# Mutating a minibinder against a Spiroplasma PTS EIIA domain

The binder covered a loop-rich surface of the PTS EIIA type-1 domain-containing protein from Spiroplasma clarkii, where two phenylalanines and a proline lay beside a strand, a lysine and a pair of glutamates. All structures and binding effects described here were predicted by computation, and none was measured.

Target sequence: MSNFEIFSPCDLKILSTTIHKVTNKTILKIVFTPLNEKFQIPLDGVVSVIKPFNYYYEISNKKNNVSVNLTIGEESEQAFGVGFDMKVVVGQPVSVGDRLLTIDKEELANSIKSLNSILEIIVDDDLKIDFAKLKLQKEYLSGEQII

Starting binder, 94 residues: SNIDFSDITEDMSAEEIIEALKKKIEETDTEGVKAEYDIANGGGKLTDEEIERARKKLQSMPDEEFKRFIMKLIKKQNGLFLQYFIVHMYEPKQ

A model of the two together, with the target as the first chain:
């Protein structure tokens, strides 16, 4: 089984990390603040879910049994999509580095609770990945490898 | 999407706009809109809490801010999104 690779979707500063288990899966949850406005695809795969108002994305890599969820901002539905310039659609095959979306930080500062965002990395327990041994940097540039 | 928004204009009051949007809901297959949008989004949905926060945000807007927002939305959004928006923002709560 090949290892998977996860790359930073933007310039970011990590605020906290947590690890928790759900049925047959382990989730690394990274809370971060974006340092720039351009987001790129962090995992080769397929865009599987986009929530209304374009603040939430799921990308699935079924070949490697890994997926990522990206939530941009807190209470971001209150922007009604304004300030989230989506560049993908559900079902789209994507590669690391492809444009995911662009945000307008000035607009969002006036409409949502905060820009604190969440990257969740979800792996099947069969992969036997020990996230507790992972050494994360405090900041990452767009496209820098996280895992 | 079959909903015509050309009857909503800048001349209308905020109350008139809201009433027009509610009338459009009465003419809309709301379950069909929800189902179509769910497919397009891969099953991605706002939670009940997110919908309620969004509704409260709209209700709290000053009338001039609300009118600018609605006119911008009508001019820039696709028809399916607009239908999803009115269904979830103005459908009677249950």
């Amino acid at each position: 089984m090949s290892n998977f690779e996860i790359f930073s979707p933007c310039d970011l500063k990590i605020l906290s990390t947590t690890i928790h288990k759900v049925t047959n899966k382990t989730i690394l949850k990274i809370v971060f603040t974006p340092l720039n406005e351009k987001f790129q695809i962090p995992l080769d795969g397929v865009v599987s879910v986009i929530k209304p108002f374009n603040y939430y994305y799921e990308i699935s890599n079924k070949k490697n049994n890994v997926s990522v969820n990206l939530t941009i901002g807190e209470e971001s539905e209150q922007a009604f999509g304004v300030g989230f310039d989506m560049k993908v659609v559900v079902g789209q095959p994507v590669s690391v580095g492809d444009r995911l979306l662009t945000i307008d930080k000035e607009e969002l500062a006036n409409s949502i609770k905060s820009l604190n965002s969440i990257l969740e990395i979800i792996v099947d327990d069969d992969l036997k990945i020990d996230f507790a041994k992972l050494k994360l940097q405090k900041e990452y540039l767009s496209g820098e490898q996280i895992i | 999407s079959n909903i015509d928004f050309s009857d909503i204009t800048e001349d209308m009051s905020a109350e008139e706009i809201i009433e027009a949007l509610k009338k459009k809901i009465e003419e809309t297959d709301t379950e069909g809109v929800k189902a179509e949008y769910d497919i397009a989004n891969g099953g991605g949905k706002l939670t009940d809490e997110e919908i309620e926060r969004a509704r409260k945000k709209l209700q709290s807007m000053p009338d001039e801010e609300f009118k600018r927002f609605i006119m911008k939305l009508i001019k820039k959004q696709n028809g399916l999104f607009l239908q999803y928006f009115i269904v979830h923002m103005y459908e009677p709560k249950q």

Every mutation was in the binder, and each mutant was built on and compared with the current lead, initially the starting design.

## Around the target's Pro52 and Glu107

Tyr37 to Met with Arg68 to Tyr ranked higher and became the current lead. Met37 lay against the target's Pro52, as the tyrosine had. Arg68 had made no lasting contact, whereas Tyr68 packed against and hydrogen-bonded to the target's Glu107, a plausible source of the gain.

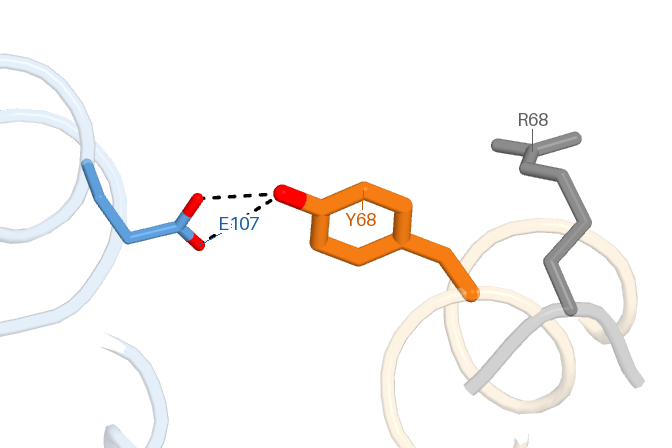
Arg68 to Tyr beside Glu107, with the old side chain gray, the new one orange and the target's residues blue. Dashes in these pictures mark polar contacts in a single prediction; the text counts only contacts that most of the models share.

Ile39 to Arg, Leu46 to Gln, Glu50 to Arg and Ala54 to Val together ranked far lower, and the binder could not be placed with confidence. Leu46 had nestled against the target's Pro52, Phe53 and Tyr55, while Glu50 had paired with its Lys51. Putting a polar group in that greasy patch and a positive charge near the lysine may both have hurt.

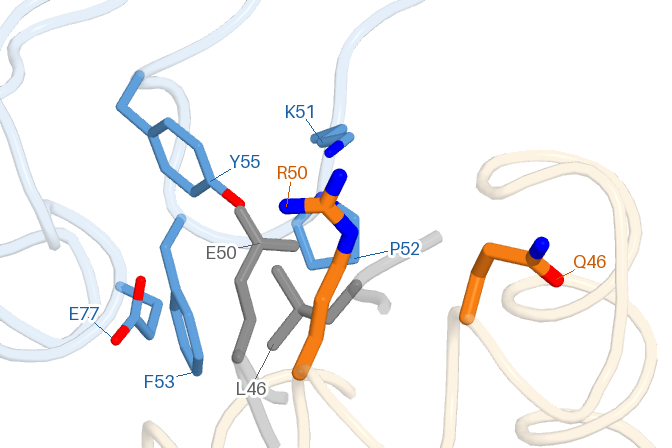
Glu50 to Arg and Leu46 to Gln, overlaid on the lead's pose near the target's Lys51, Pro52, Phe53, Tyr55 and Glu77.

The mutant combining Met37 to Tyr, Tyr84 to Leu and Pro92 to Leu ranked higher and took over as the current lead. Tyr37 and Leu84 both rested on the target's Pro52, though Leu84 gave up the tyrosine's contact with Phe53. Binder Phe85 gained the target's Pro52 and Asn54, perhaps given room by its smaller neighbor. Leu92 stayed clear of the target, but removing a proline may have steadied its helix.

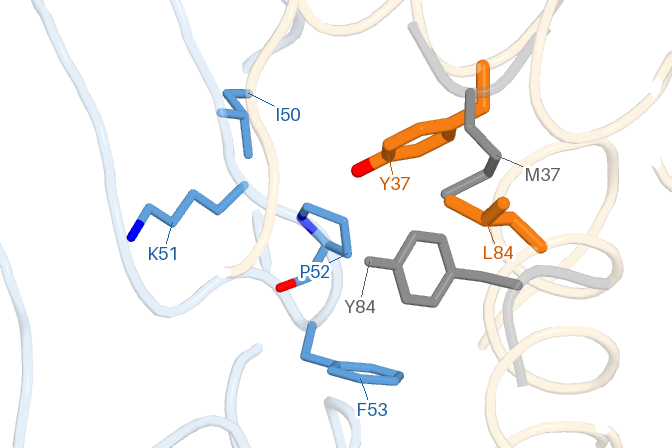
Met37 to Tyr and Tyr84 to Leu near the target's Ile50, Lys51, Pro52 and Phe53.

## The target's Phe53 and Phe80 loops

Gly44 to Tyr, Leu58 to Trp, Phe69 to Tyr and Leu84 to Tyr ranked far lower as a set. Tyr44 reached the target's Val49 and Lys51, but Trp58 only grazed Phe80, where leucine had packed, and Tyr69 lost Ala79. The backbone hydrogen bond from binder Asn41 to target Ile50 also broke, suggesting that the added bulk disturbed the fit.

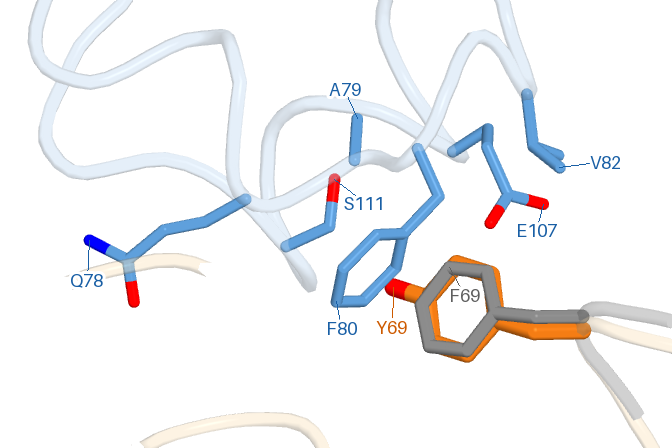
Phe69 to Tyr near the target's Ala79, Phe80 and Val82.

With Asp38 to Tyr, Ala54 to Met, Phe81 to Asn and His88 to Tyr, the design ranked higher and became the current lead. Alanine had hardly reached the target, but Met54 spanned its Phe53, Glu77 and Phe80, and Tyr88 settled against Phe53. Binder Tyr37 gained hydrogen bonding to the target's Ile50 backbone. Tyr38 made no lasting contact, and Asn81 loosened the hold on target Met86. Better burial of the two phenylalanines was a likely benefit, although no mutation was tested alone.

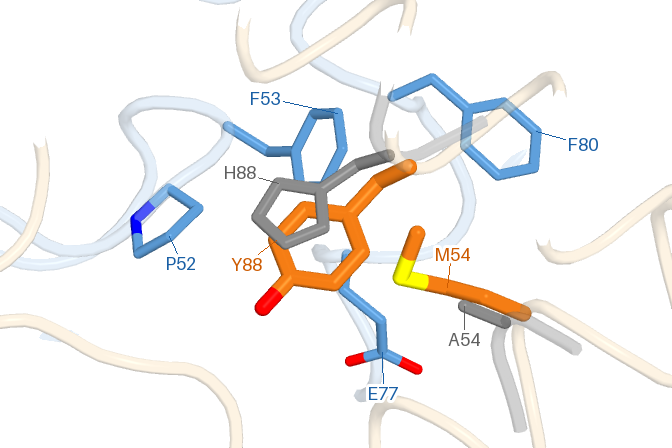
Ala54 to Met and His88 to Tyr with the target's Pro52, Phe53, Glu77 and Phe80.

## The target's Ile50 to Tyr55 stretch

Tyr37 to Lys, Gln77 to Glu and Phe85 to Asn ranked far lower. Lys37 lost the tyrosine's hydrogen bonds to the target's Ile50 and Lys51 backbone, along with its packing on Lys51 and Pro52. Of three target neighbors, Asn85 kept only Phe53. A new hydrogen bond from binder Glu77 to target Asn54 apparently could not compensate.

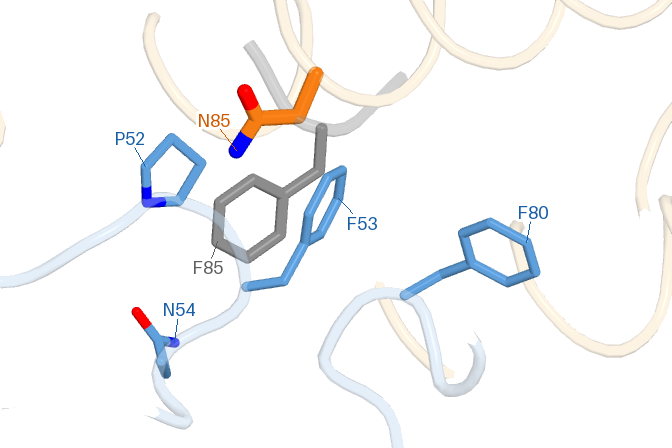
Phe85 to Asn near the target's Pro52, Phe53, Asn54 and Phe80.

Pairing Gly42 to Ile with Glu50 to Gln sent the design far down the ranking. Gln50 hydrogen-bonded to the target's Tyr55 and Glu77 but, being neutral, lost the salt bridge to Lys51. Ile42 met the target's Pro52, while binder Tyr37 lost both backbone hydrogen bonds. Either the missing charge or crowding at the former glycine could have been responsible.

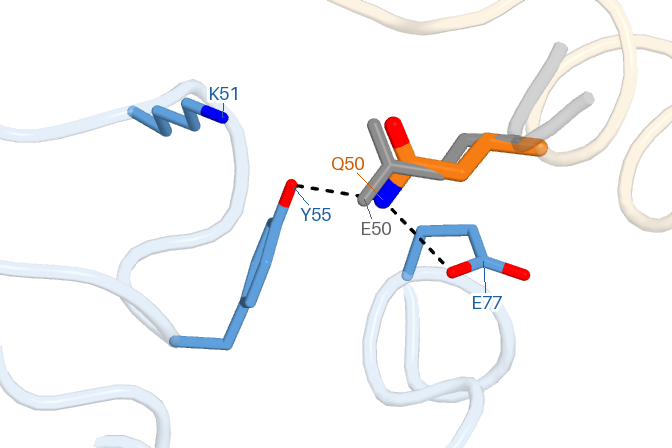
Glu50 to Gln among the target's Lys51, Tyr55 and Glu77.

Lys45 to Met, Arg53 to Ser and Phe85 to Gln ranked about level, so the current lead stayed. Position 45 remained marginal. Ser53 traded salt bridges to the target's Glu75 and Glu77 for hydrogen bonds to Glu77 and Gln78. Gln85 held only target Phe53, as Asn85 had, which pointed toward Lys37 as the likelier cause of that earlier drop.

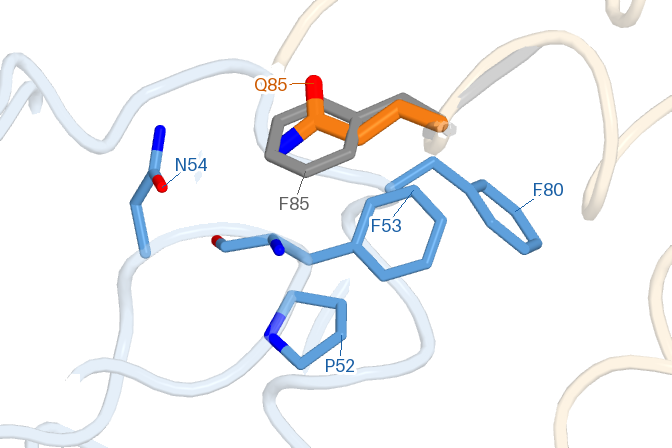
Phe85 to Gln near the target's Pro52, Phe53, Asn54 and Phe80.

A mutant carrying Tyr37 to Arg, Leu46 to Glu, Lys72 to Asp and Gln77 to Glu ranked far lower. The binder shifted, and none of Arg37, Asp72 or Glu77 held a steady contact. Glu46 kept the target's Pro52 but lost Phe53 and Tyr55, and the backbone bond to target Ile50 disappeared. Charged groups seemed poor substitutes for side chains that had covered nonpolar surface.

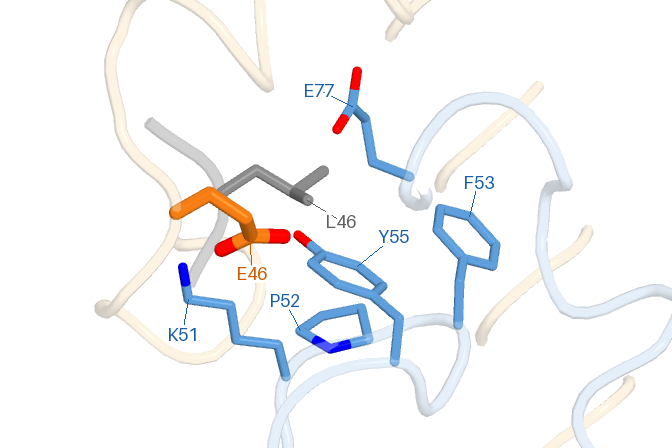
Leu46 to Glu near the target's Lys51, Pro52, Phe53, Tyr55 and Glu77.

The ranking was essentially unchanged by Lys76 to Thr with Phe85 to His, and neither was kept. Position 76 stayed off the target. His85 preserved ring packing against the target's Pro52 and Phe53 and added a hydrogen bond to the Phe53 backbone, apparently an even exchange.

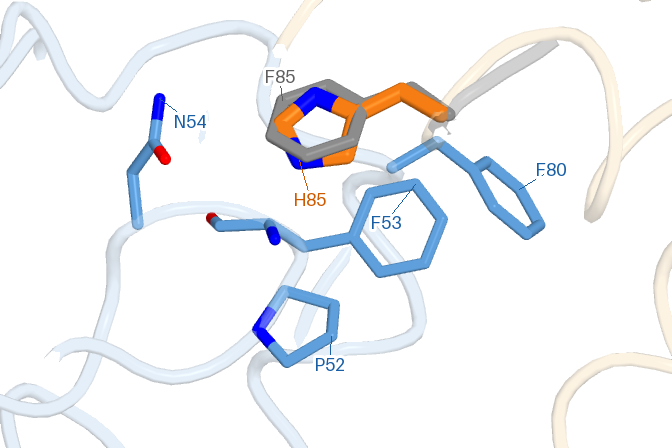
Phe85 to His near the target's Pro52, Phe53, Asn54 and Phe80.

## The target's Glu75 to Val82 stretch and its neighbors

Lys57 to Ser with Met89 to Leu ranked far lower. The long lysine had lain across the target's Gln78 and Phe80 and hydrogen-bonded to the backbone of Gln78 and Ser111, whereas serine managed only a bond to Gln78. Leu89 lost the methionine's contact with target Phe80, as did the unchanged binder Met61. Uncovering that ring probably cost much of the predicted binding.

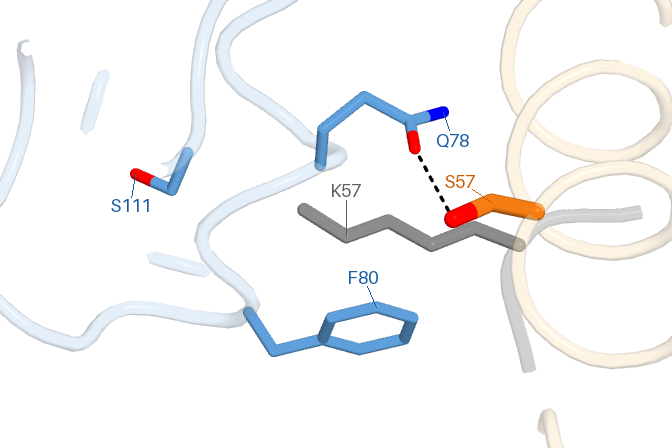
Lys57 to Ser beside the target's Gln78, Phe80 and Ser111.

Arg53 to Ala, Leu84 to Met and Phe85 to Met ranked alongside the current lead without replacing it. Met84 still covered the target's Pro52, and Met85 kept only Phe53. Ala53 made no salt bridges, again suggesting that the arginine was dispensable, perhaps because water competes well for exposed charges.

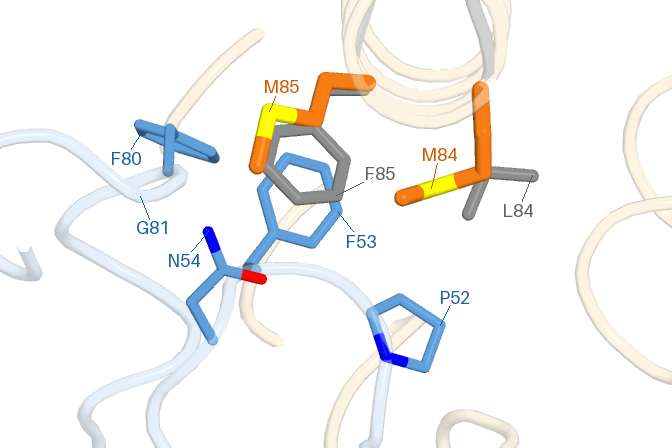
Phe85 to Met and Leu84 to Met near the target's Pro52, Phe53, Asn54 and Phe80.

Together, Ser1 to Gln, Asn41 to Thr, Arg53 to Lys and Tyr68 to Lys ranked far lower. Gln1 made no contact, and Lys53 kept a salt bridge to the target's Glu75. Thr41 lost the target's Ile50 and Val90, binder Tyr37 lost its backbone bonds, and Lys68 did not engage target Glu107. Since position 53 had tolerated larger changes, positions 41 and 68 were the stronger suspects.

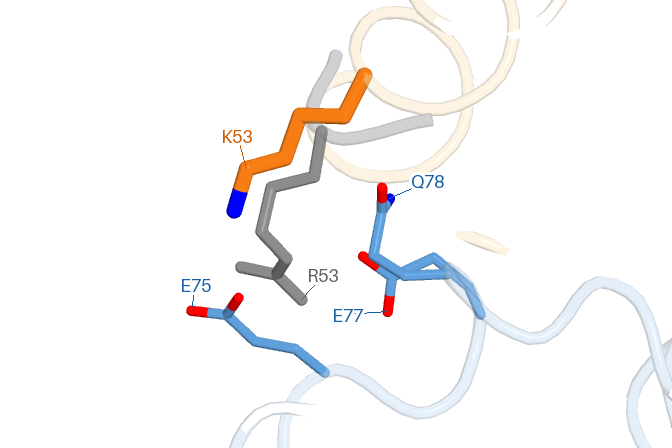
Arg53 to Lys near the target's Glu75, Glu77 and Gln78.

Phe69 to Lys, Lys76 to Thr, Leu80 to Pro and Lys93 to Arg left the rank about the same and were not adopted. Only position 69 touched the target. Its lysine gave up Phe80, kept Val82 and formed a salt bridge with Glu107, which may have offset the lost packing.

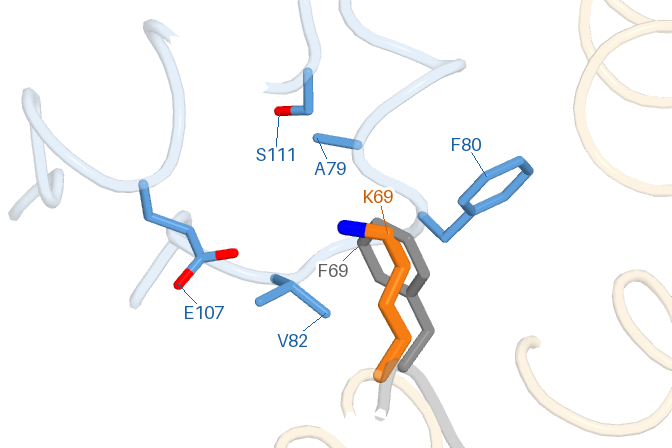
Phe69 to Lys near the target's Phe80, Val82 and Glu107.

The combination of Asn41 to Lys, Leu46 to Val, Arg53 to Ala and Lys76 to Leu ranked lower. Lys41 lost the backbone bond to the target's Ile50, as did binder Tyr37. The shorter Val46 met target Lys51 and Pro52 but no longer Phe53 or Tyr55. These losses seemed more relevant than Ala53, tolerated before, or Leu76, which made no contact.

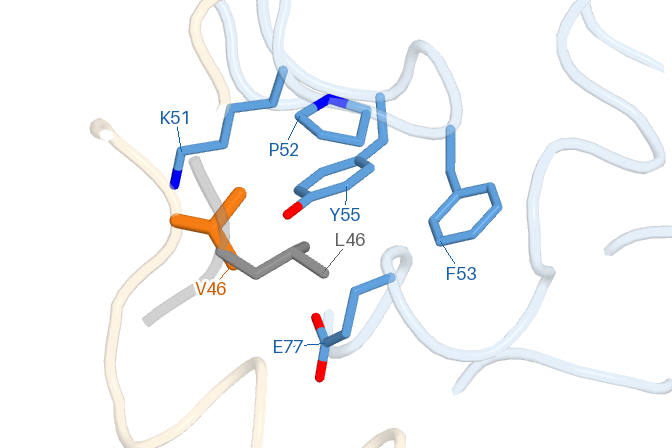
Leu46 to Val near the target's Lys51, Pro52, Phe53, Tyr55 and Glu77.

Glu50 to Asn, Arg53 to Glu, Lys57 to Arg and Leu73 to Phe ranked far lower. Asn50 lost the target's Lys51 and Tyr55, and Glu53 brought negative charge to an acidic patch. Arg57 retained the lysine's hydrogen bonds but not its packing on target Gln78 and Phe80, while Phe73 only brushed target Val82. Any of these could have contributed.

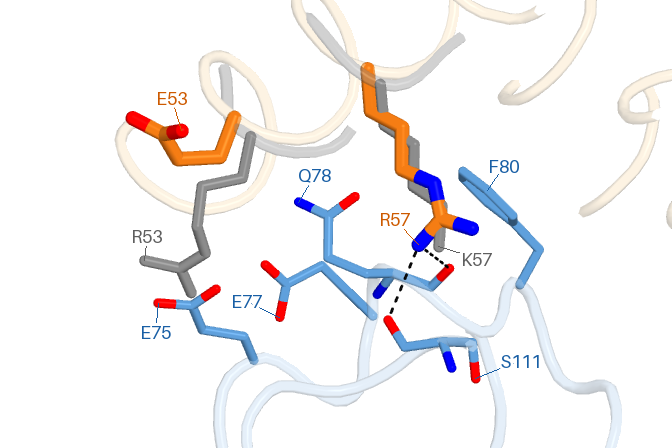
Lys57 to Arg and Arg53 to Glu near the target's Glu75, Glu77, Gln78, Phe80 and Ser111.

## What the target wants from a binder

The best design was the fifth mutant, which ranked far higher than the start and had a confidently predicted interface. It differed from the start by Tyr38, Met54, Tyr68, Asn81, Leu84, Tyr88 and Leu92.

Final binder: SNIDFSDITEDMSAEEIIEALKKKIEETDTEGVKAEYYIANGGGKLTDEEIERMRKKLQSMPDEEFKYFIMKLIKKQNGLNLQLFIVYMYELKQ

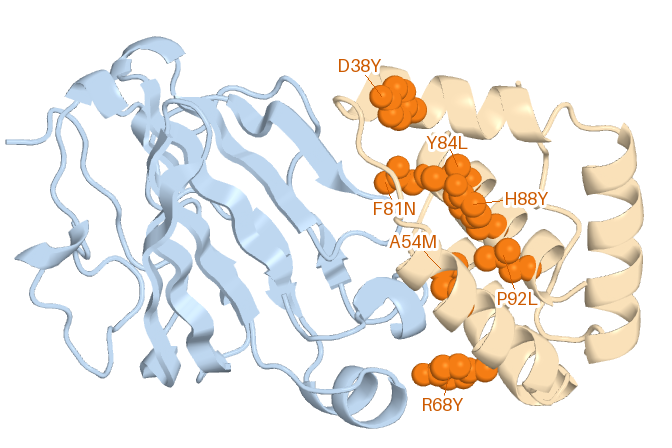
The final complex, with the target pale blue, the binder pale orange and side chains that differ from the start as orange spheres.

Although mutations always came in groups, the predictions favored nonpolar cover for the target's Pro52, Phe53 and Phe80, supplied by binder Leu46, Met54, Leu58, Leu84, Tyr88 and Met89. Around that core they favored binder Tyr37 and Asn41 bonding to the backbone at target Ile50, an acid at binder position 50 facing target Lys51, binder Lys57 lying across target Phe80, and binder Tyr68 against target Glu107.

Binder position 53 tolerated small neutral residues, and position 85 accepted glutamine, histidine or methionine. The predictions argued against positive charge at binder position 37, polar or shorter residues at 46, replacing Asn41, Glu50 or Lys57, and bulky side chains in place of Gly42, Gly44 or Leu58.